# Designing a minibinder for a MaoC family protein

Our target is a MaoC family protein from Conexivisphaera calida.

Target sequence: MSMAITLRAKDVMDKRVVLVDRSEPVSSALRRMLDSGIWSVVVTDDGRPTAVLTERDFVRMCLIRGCDGALSVPAGDVATSPLVTCGPDDPVGYVWKLMVERSVRRVYVVDEGAIVGRVTQTGLFQKLLETFIALSQLVSP

Starting binder sequence: DFDFDDFDDPEEFAAYLAEAMGRAGYDDGYFGDFFAMFFDDDDDDDDESPAEVRRNFRLMRRAIRRLGVRNFYRLLWDE

Predicted starting complex, target first:
Amino acid sequence: MSMAITLRAKDVMDKRVVLVDRSEPVSSALRRMLDSGIWSVVVTDDGRPTAVLTERDFVRMCLIRGCDGALSVPAGDVATSPLVTCGPDDPVGYVWKLMVERSVRRVYVVDEGAIVGRVTQTGLFQKLLETFIALSQLVSP
Amino acid sequence: DFDFDDFDDPEEFAAYLAEAMGRAGYDDGYFGDFFAMFFDDDDDDDDESPAEVRRNFRLMRRAIRRLGVRNFYRLLWDE
Repeated sequence: MSMAITLRAKDVMDKRVVLVDRSEPVSSALRRMLDSGIWSVVVTDDGRPTAVLTERDFVRMCLIRGCDGALSVPAGDVATSPLVTCGPDDPVGYVWKLMVERSVRRVYVVDEGAIVGRVTQTGLFQKLLETFIALSQLVSP
Repeated sequence: DFDFDDFDDPEEFAAYLAEAMGRAGYDDGYFGDFFAMFFDDDDDDDDESPAEVRRNFRLMRRAIRRLGVRNFYRLLWDE
């Protein structure tokens, strides 16, 4: 019994992506995280995506360097998470393998130089599950 | 609403998947490692609760048992 369609990054991505310029203070990035409920932001340099800044990056910075003045540090100096990308037509197996090989829990979908979405670990699994259950219901027992 | 498999977690699902894929001849060794990364970072902004995530692992295991790992693999990769 064979399914006809492989899922692509564009099929499973969340289009909600928050961008912040590398020169903005980390406090601005954290506020955007709070307001959006999206706890990872893409740090840009003249509009080009370069890195990911997470809540964990800020906590780590505070533990290493202390918290005094921490909120005013440029976002680009706090962001230590790699920006890992894929194309919108890449198979989700590739995205899955990329997460493992690069030790990241999210991969950003780039189409012609622009970020169009993000694939998270739990989002990927949920979309696989939803699709597979739907297909199982089409195949009578 | 709960059944006898309510407490599947990432490690249990990873072990199941690795064994099932191996029996079917798939040697992609990264399936288990994917799940080792679950639940250790609070910067994931998905709306799912931990209980919903465990339920989803259980449901996926059942779907794979019904349809087979070959059909699951085809969701991941072109053939």

Every structure and outcome we discuss is a model's prediction, and none comes from an experiment.

## 1. Positions 66 and 72

Our first candidate, with tyrosine in place of both Arg66 and Phe72, is predicted to be a severely compromised binder. Originally, Arg66 in helix 3 hydrogen-bonds to the backbone of target Val139, while Phe72 in helix 4 rests against target Trp96 and Phe132. The candidate cannot be placed reliably, so we can only suspect that a hydroxyl is unwelcome among those rings. The starting design remains the current lead.

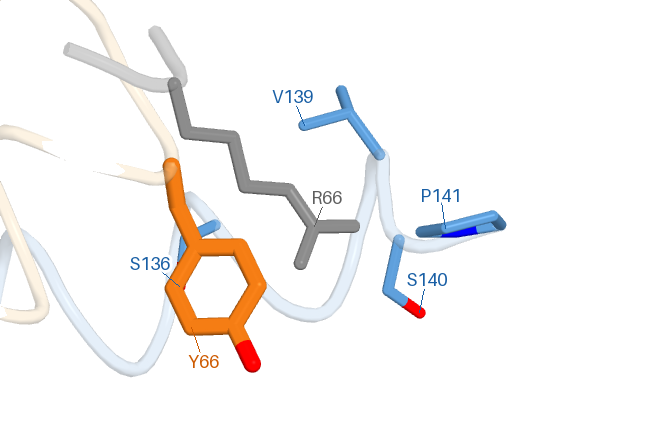
Tyrosine in place of Arg66 near target Val139 and Pro141, with the old side chain gray, the new one orange and target residues blue. Throughout, dashed lines are the polar contacts of just the one model drawn; a bond that most other predictions lack is treated as absent in the text.

## 2. Positions 43 and 48

Next come phenylalanine in place of Asp43 and asparagine in place of Glu48, and the predicted effect on binding is favorable. Both sit in the binder's acidic loop. Position 43 trades a salt bridge with target Arg106 for a backbone hydrogen bond to it, while position 48 still only grazes the target. Nearby, binder Asp42 gains a backbone hydrogen bond to target Arg105, so the loop may be better seated. We carry both mutations forward.

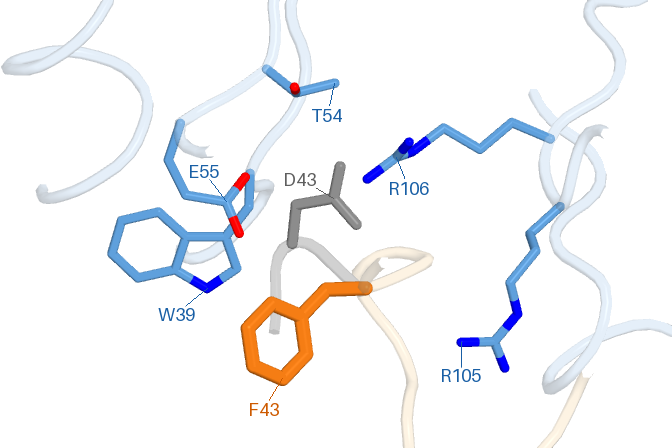
Phenylalanine in place of Asp43, with target Trp39, Glu55, Arg105 and Arg106.

## 3. Positions 34 and 42

With tyrosine in place of Phe34 and asparagine in place of Asp42, predicted recognition is far poorer than in the current lead. Phe34, in helix 2, touches target Trp96, Val100 and Gln121; tyrosine lets go of Gln121 and reaches Lys97 instead. In the loop, Asp42 pairs with target Arg56 and holds Arg105 through its backbone, whereas neutral asparagine finds no lasting partner. Either change could be responsible, and we keep neither.

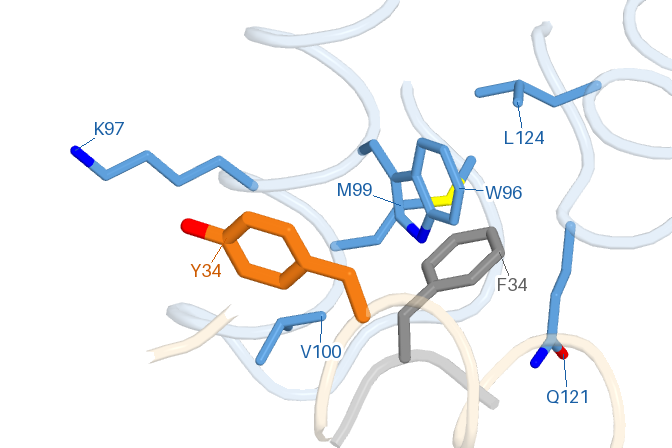
Tyrosine in place of Phe34, with target Trp96, Lys97, Val100 and Gln121.

## 4. Positions 45 and 46

The variant with serine in place of Asp45 and glutamate in place of Asp46 behaves as a weaker binder in the model. In the current lead, Asp45 forms salt bridges with target Arg106 and Arg118 and hydrogen-bonds to Ser40, while Asp46 hydrogen-bonds to Thr120. Now Glu46 takes over the arginines and Ser40, and Ser45 turns to Thr122. The charge pairing survives, but apparently at the price of shifting the loop. We set both aside.

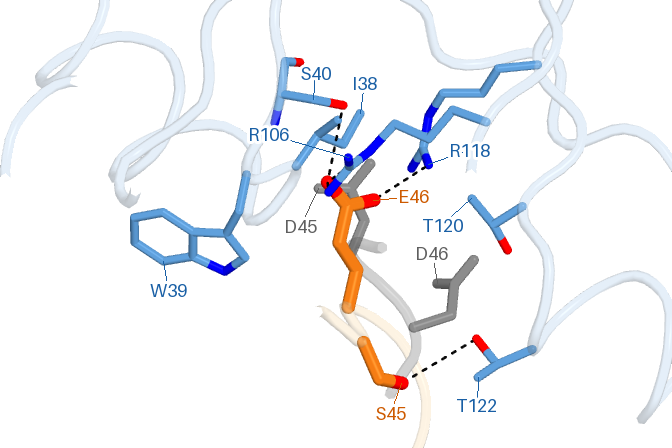
Serine in place of Asp45 and glutamate in place of Asp46, with target Ser40, Arg106, Arg118, Thr120 and Thr122.

## 5. Positions 35 and 42

The computed effect of arginine in place of Phe35 and serine in place of Asp42 is strongly detrimental. Phe35, in helix 2, lies against target Trp96 and Phe125, a greasy surface that the charged arginine fails to engage. Serine hydrogen-bonds to target Arg105 but cannot replace the salt bridge with Arg56. With an aromatic contact and a charge pair gone together, we cannot divide the blame. The current lead stands.

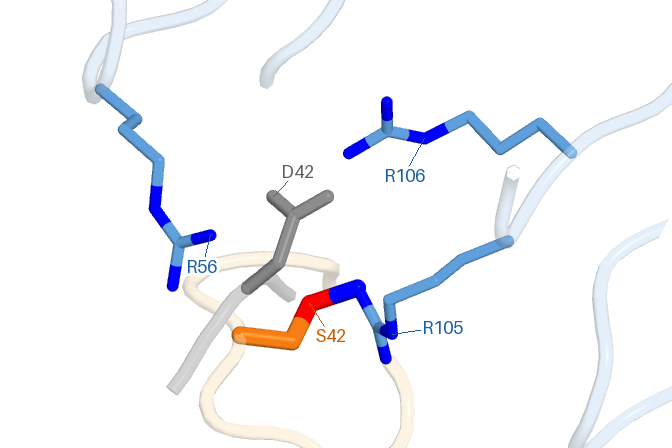
Serine in place of Asp42, with target Arg56, Arg105 and Arg106.

## 6. Positions 36 and 56

With leucine in place of Ala36 and glutamine in place of Asn56, predicted recognition improves. Position 36, in helix 2, makes no steady target contact either way. In helix 3, Asn56 hydrogen-bonds to target Gln126 and touches Leu129; here the longer glutamine lies against Phe125 and Leu129. Extra reach may help, as may the swap of asparagine for a residue more at home in a helix. This candidate becomes the current lead.

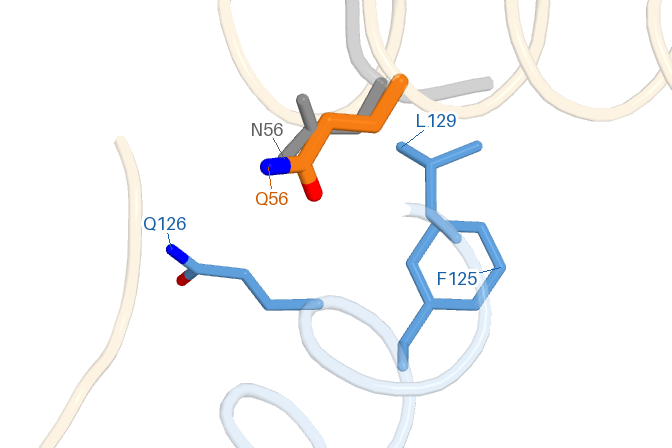
Glutamine in place of Asn56, with target Phe125, Gln126 and Leu129.

## 7. Positions 43 and 45

Now we have aspartate in place of Phe43 and glutamate in place of Asp45, giving what is modelled as a much poorer binder. Asp43 forms salt bridges with target Arg105 and Arg106 but loses the backbone hydrogen bond to Arg106. Glu45 keeps target Arg106 and Arg118 while giving up the hydrogen bonds to Trp39 and Ser40. Added charge pairing, it seems, does not make up for a less exact fit. Neither mutation stays.

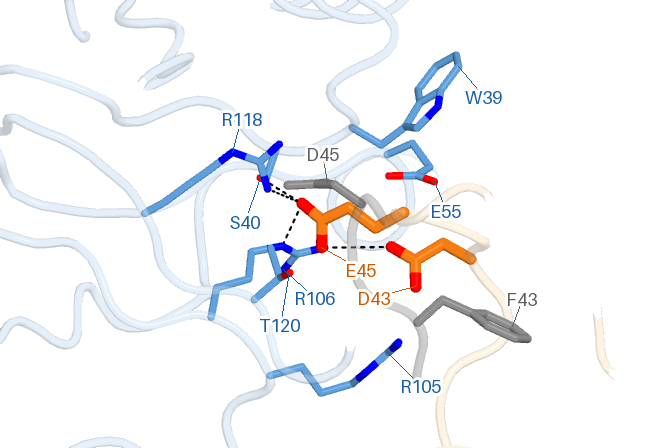
Aspartate in place of Phe43 and glutamate in place of Asp45, with target Trp39, Ser40, Arg105, Arg106 and Arg118.

## 8. Positions 45 and 64

Glutamate in place of Asp45, this time with leucine in place of Ile64, has a sharply detrimental effect on predicted binding. In helix 3, leucine touches target Phe132 just as isoleucine does. Glu45 retains the salt bridges but loses the hydrogen bonds to the target backbone at Trp39 and Ser40, and binder Phe43 releases Arg106. One extra methylene may be enough to displace the loop, so we stay with the current lead.

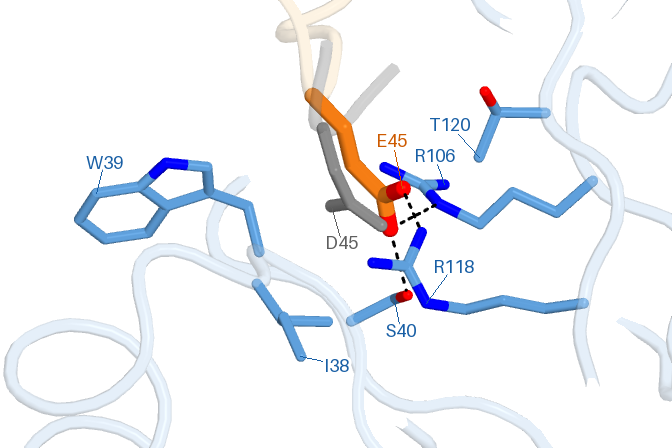
Glutamate in place of Asp45, with target Trp39, Ser40, Arg106 and Arg118.

## 9. Positions 48 and 64

With leucine in place of both Asn48 and Ile64, computed recognition is poorer than in the current lead. Leu48 settles against target Thr122 and Gln126, which asparagine only brushes, and Leu64 again meets Phe132. However, binder Asp44 abandons target Arg105 and Thr120 for Arg106, which may outweigh the new contact. The decline is milder than when Leu64 accompanies Glu45, hinting that the glutamate carries a cost of its own. We drop both leucines.

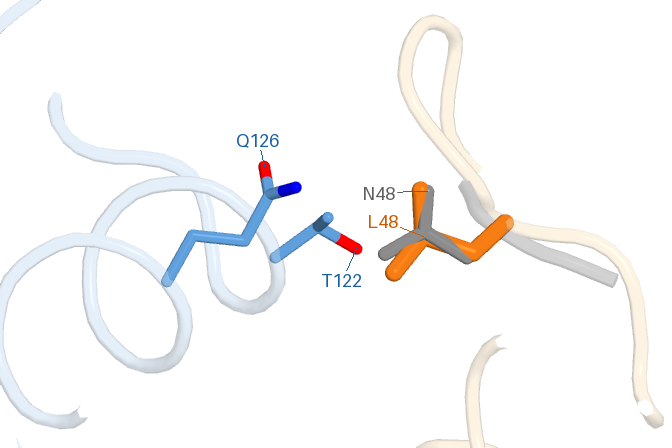
Leucine in place of Asn48, with target Thr122 and Gln126.

## 10. Positions 38 and 78

The candidate with leucine in place of Phe38 and valine in place of Asp78 is expected to bind far less well. Leu38, in helix 2, keeps the same target neighbors, Gln121, Thr122 and Phe125, though with a smaller surface. Near the binder's C-terminus, Val78 still touches target Thr6 but loses the backbone hydrogen bond. Binder Asp44 also loses its salt bridge with target Arg105. These changes only partly explain so large a decline, and the current lead is unchanged.

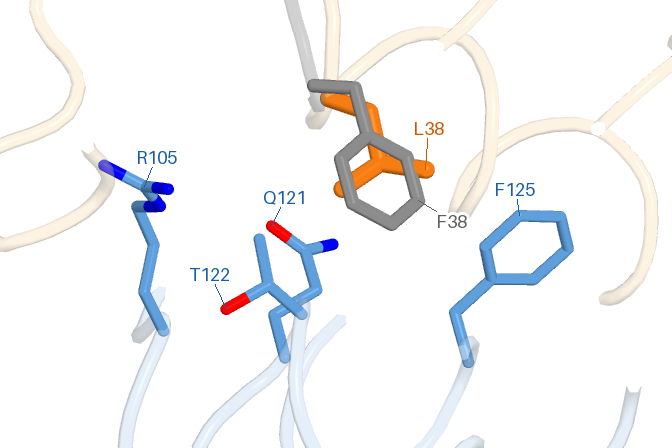
Leucine in place of Phe38, with target Gln121, Thr122 and Phe125.

## 11. Positions 35 and 44

The modelled effect of tyrosine in place of Phe35 and glutamate in place of Asp44 is highly unfavorable. Tyr35 loses target Trp96 and Phe125, as arginine does at this position. Asp44 normally pairs with target Arg105 and hydrogen-bonds to the backbone of Gln121 and Thr122, but Glu44 holds none of them. Both substitutions look conservative, yet these sites may leave no room for an added hydroxyl or a longer chain. We discard the pair.

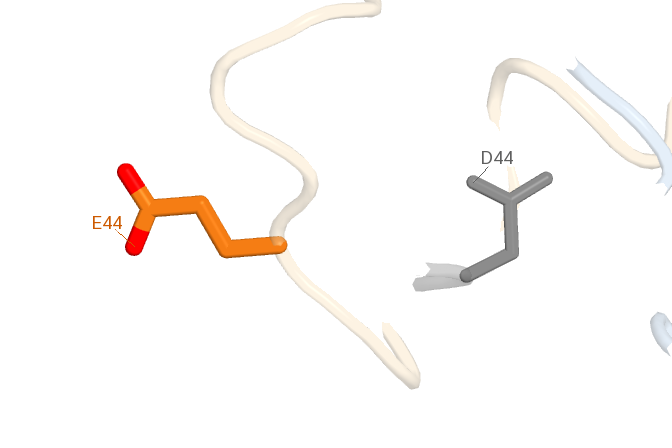
Glutamate in place of Asp44, with the old binder laid onto the new pose and no target residue close enough to draw.

## 12. Positions 39 and 53

With glutamate in place of Phe39 and leucine in place of Val53, predicted recognition is better than in the current lead. Neither position, in helices 2 and 3 respectively, steadily touches the target before or after. Elsewhere, binder Leu17 gains contact with target Trp96 as binder Phe31 loses it. The contacts do not explain the gain, though both new residues generally favor helices and might steady the fold. We take this as the current lead.

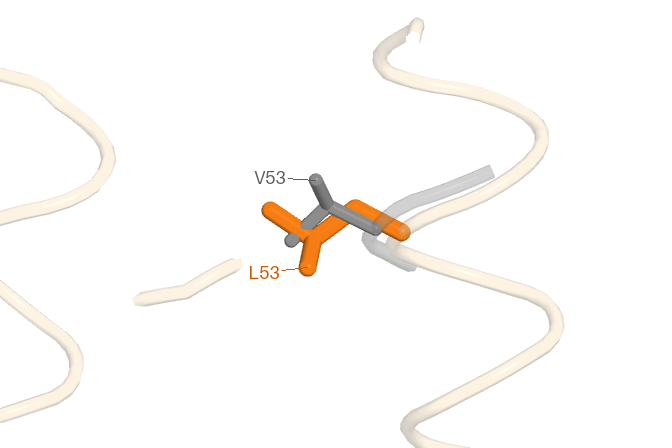
Leucine in place of Val53, with no target residue near enough to be shown.

## 13. Positions 46 and 72

Glutamine in place of Asp46 and methionine in place of Phe72 give a badly compromised binder, according to the prediction. Asp46 engages target Thr120 and Thr122, while glutamine makes no stable contact. Phe72 spans target Trp96, Leu128 and Phe132, while methionine reaches only Phe132. Hydrophobicity alone may be insufficient there, although the loop mutation could be just as costly. Neither is carried forward.

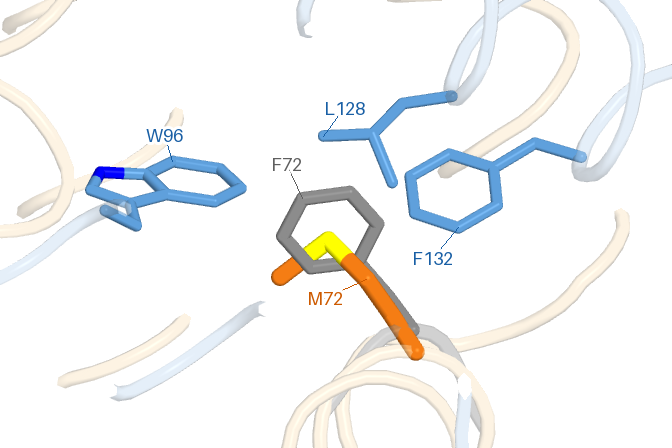
Methionine in place of Phe72, with target Trp96, Leu128 and Phe132.

## 14. Positions 56 and 72

The effect of glutamate in place of Gln56 and histidine in place of Phe72 is predicted to be severely detrimental. In the current lead, Gln56 hydrogen-bonds to target Gln126 and touches Leu129, and Phe72 sits among nonpolar side chains. The candidate yields no trustworthy arrangement to inspect. We can only infer that a charge and a polar ring suit this oily surface poorly, and we keep the current lead.

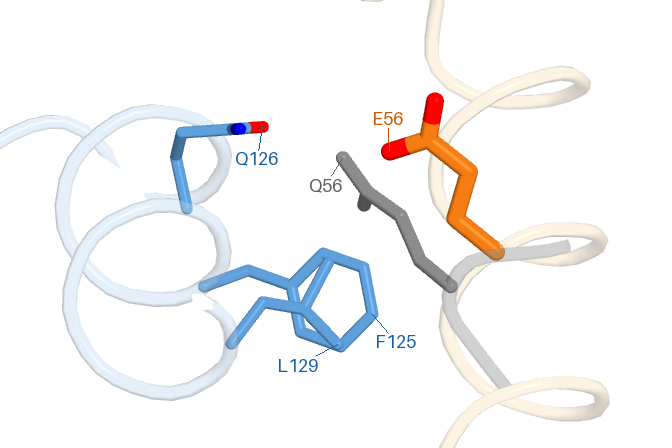
Glutamate in place of Gln56, with target Phe125, Gln126 and Leu129.

## 15. Positions 60 and 64

With tryptophan in place of both Met60 and Ile64, modelled recognition is much poorer. From helix 3, flexible Met60 reaches target Phe125, Leu128, Leu129 and Phe132; tryptophan retains only Leu129 and Phe132. Trp64 touches Phe132, as isoleucine does. The bulky rings may prop the binder out of position, since its loop also loses backbone hydrogen bonds to target Arg105 and Arg106. Both mutations are left behind.

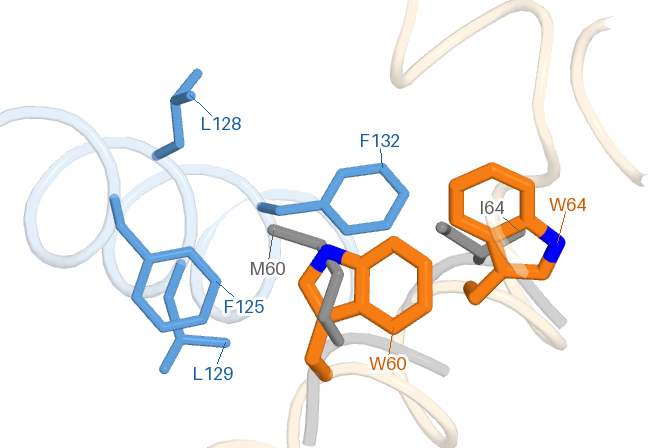
Tryptophan in place of Met60 and Ile64, with target Phe125, Leu128, Leu129 and Phe132.

## 16. Positions 43 and 75

The variant with arginine in place of Phe43 and phenylalanine in place of Leu75 is predicted to be a weaker binder. Arg43 keeps the backbone hydrogen bond to target Arg106 and adds a salt bridge with Glu55. In helix 4, Phe75 keeps leucine's contacts and extends to target Met3, Ile5 and Leu135, while binder Asn71 loses target Phe132. These mostly richer contacts do not explain the result, though placing a positive charge near the target's arginines may be costly. We keep neither mutation.

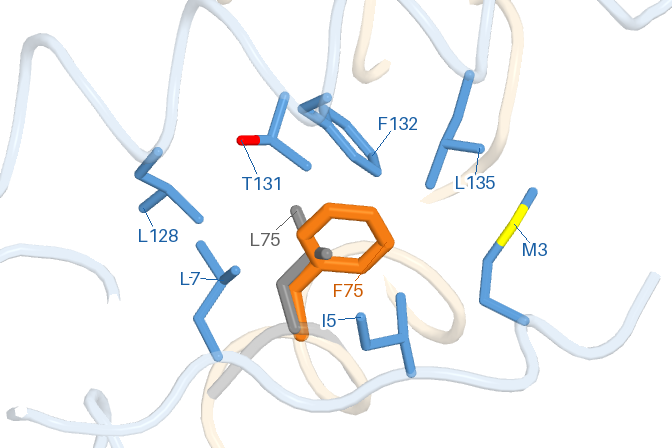
Phenylalanine in place of Leu75, with target Met3, Ile5, Leu7, Leu128, Phe132 and Leu135.

## What this target wants

Our best design is candidate 12, which is predicted to bind far better than the starting design, with a confidently modelled interface. It carries Leu36, Glu39, Phe43, Asn48, Leu53 and Gln56.

Final binder sequence: DFDFDDFDDPEEFAAYLAEAMGRAGYDDGYFGDFFLMFEDDDFDDDDNSPAELRRQFRLMRRAIRRLGVRNFYRLLWDE

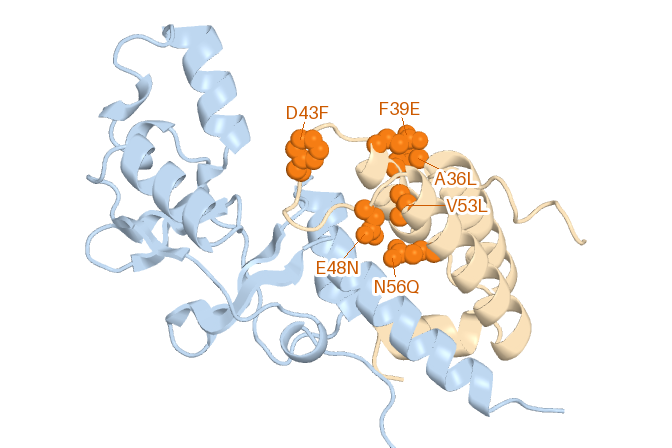
The whole final complex, with the target pale blue, the binder pale orange and side chains that differ from the start as orange spheres.

Mutations always came in pairs, so advice about any single position is an inference. Against the target's hydrophobic face, formed by Trp96, Val100, Phe125, Leu128, Leu129 and Phe132, the predictions favor phenylalanine at binder positions 34, 35, 38 and 72. They favor aliphatic side chains at Met60, Ile64 and Leu75, with neutral Gln56 at the edge.

At the target's basic patch, formed by Arg56, Arg105, Arg106 and Arg118, they favor short aspartates at binder positions 42, 44, 45 and 46. These supply negative charge and closely fitted hydrogen bonds, while uncharged Phe43 between them binds through its backbone. Away from the interface, helix-forming residues appear welcome.

The predictions argue against putting hydroxyls, charges or extra bulk into the hydrophobic face, and against lengthening or neutralizing those aspartates. Above all, they favor keeping the loop seated, even over gaining a new contact.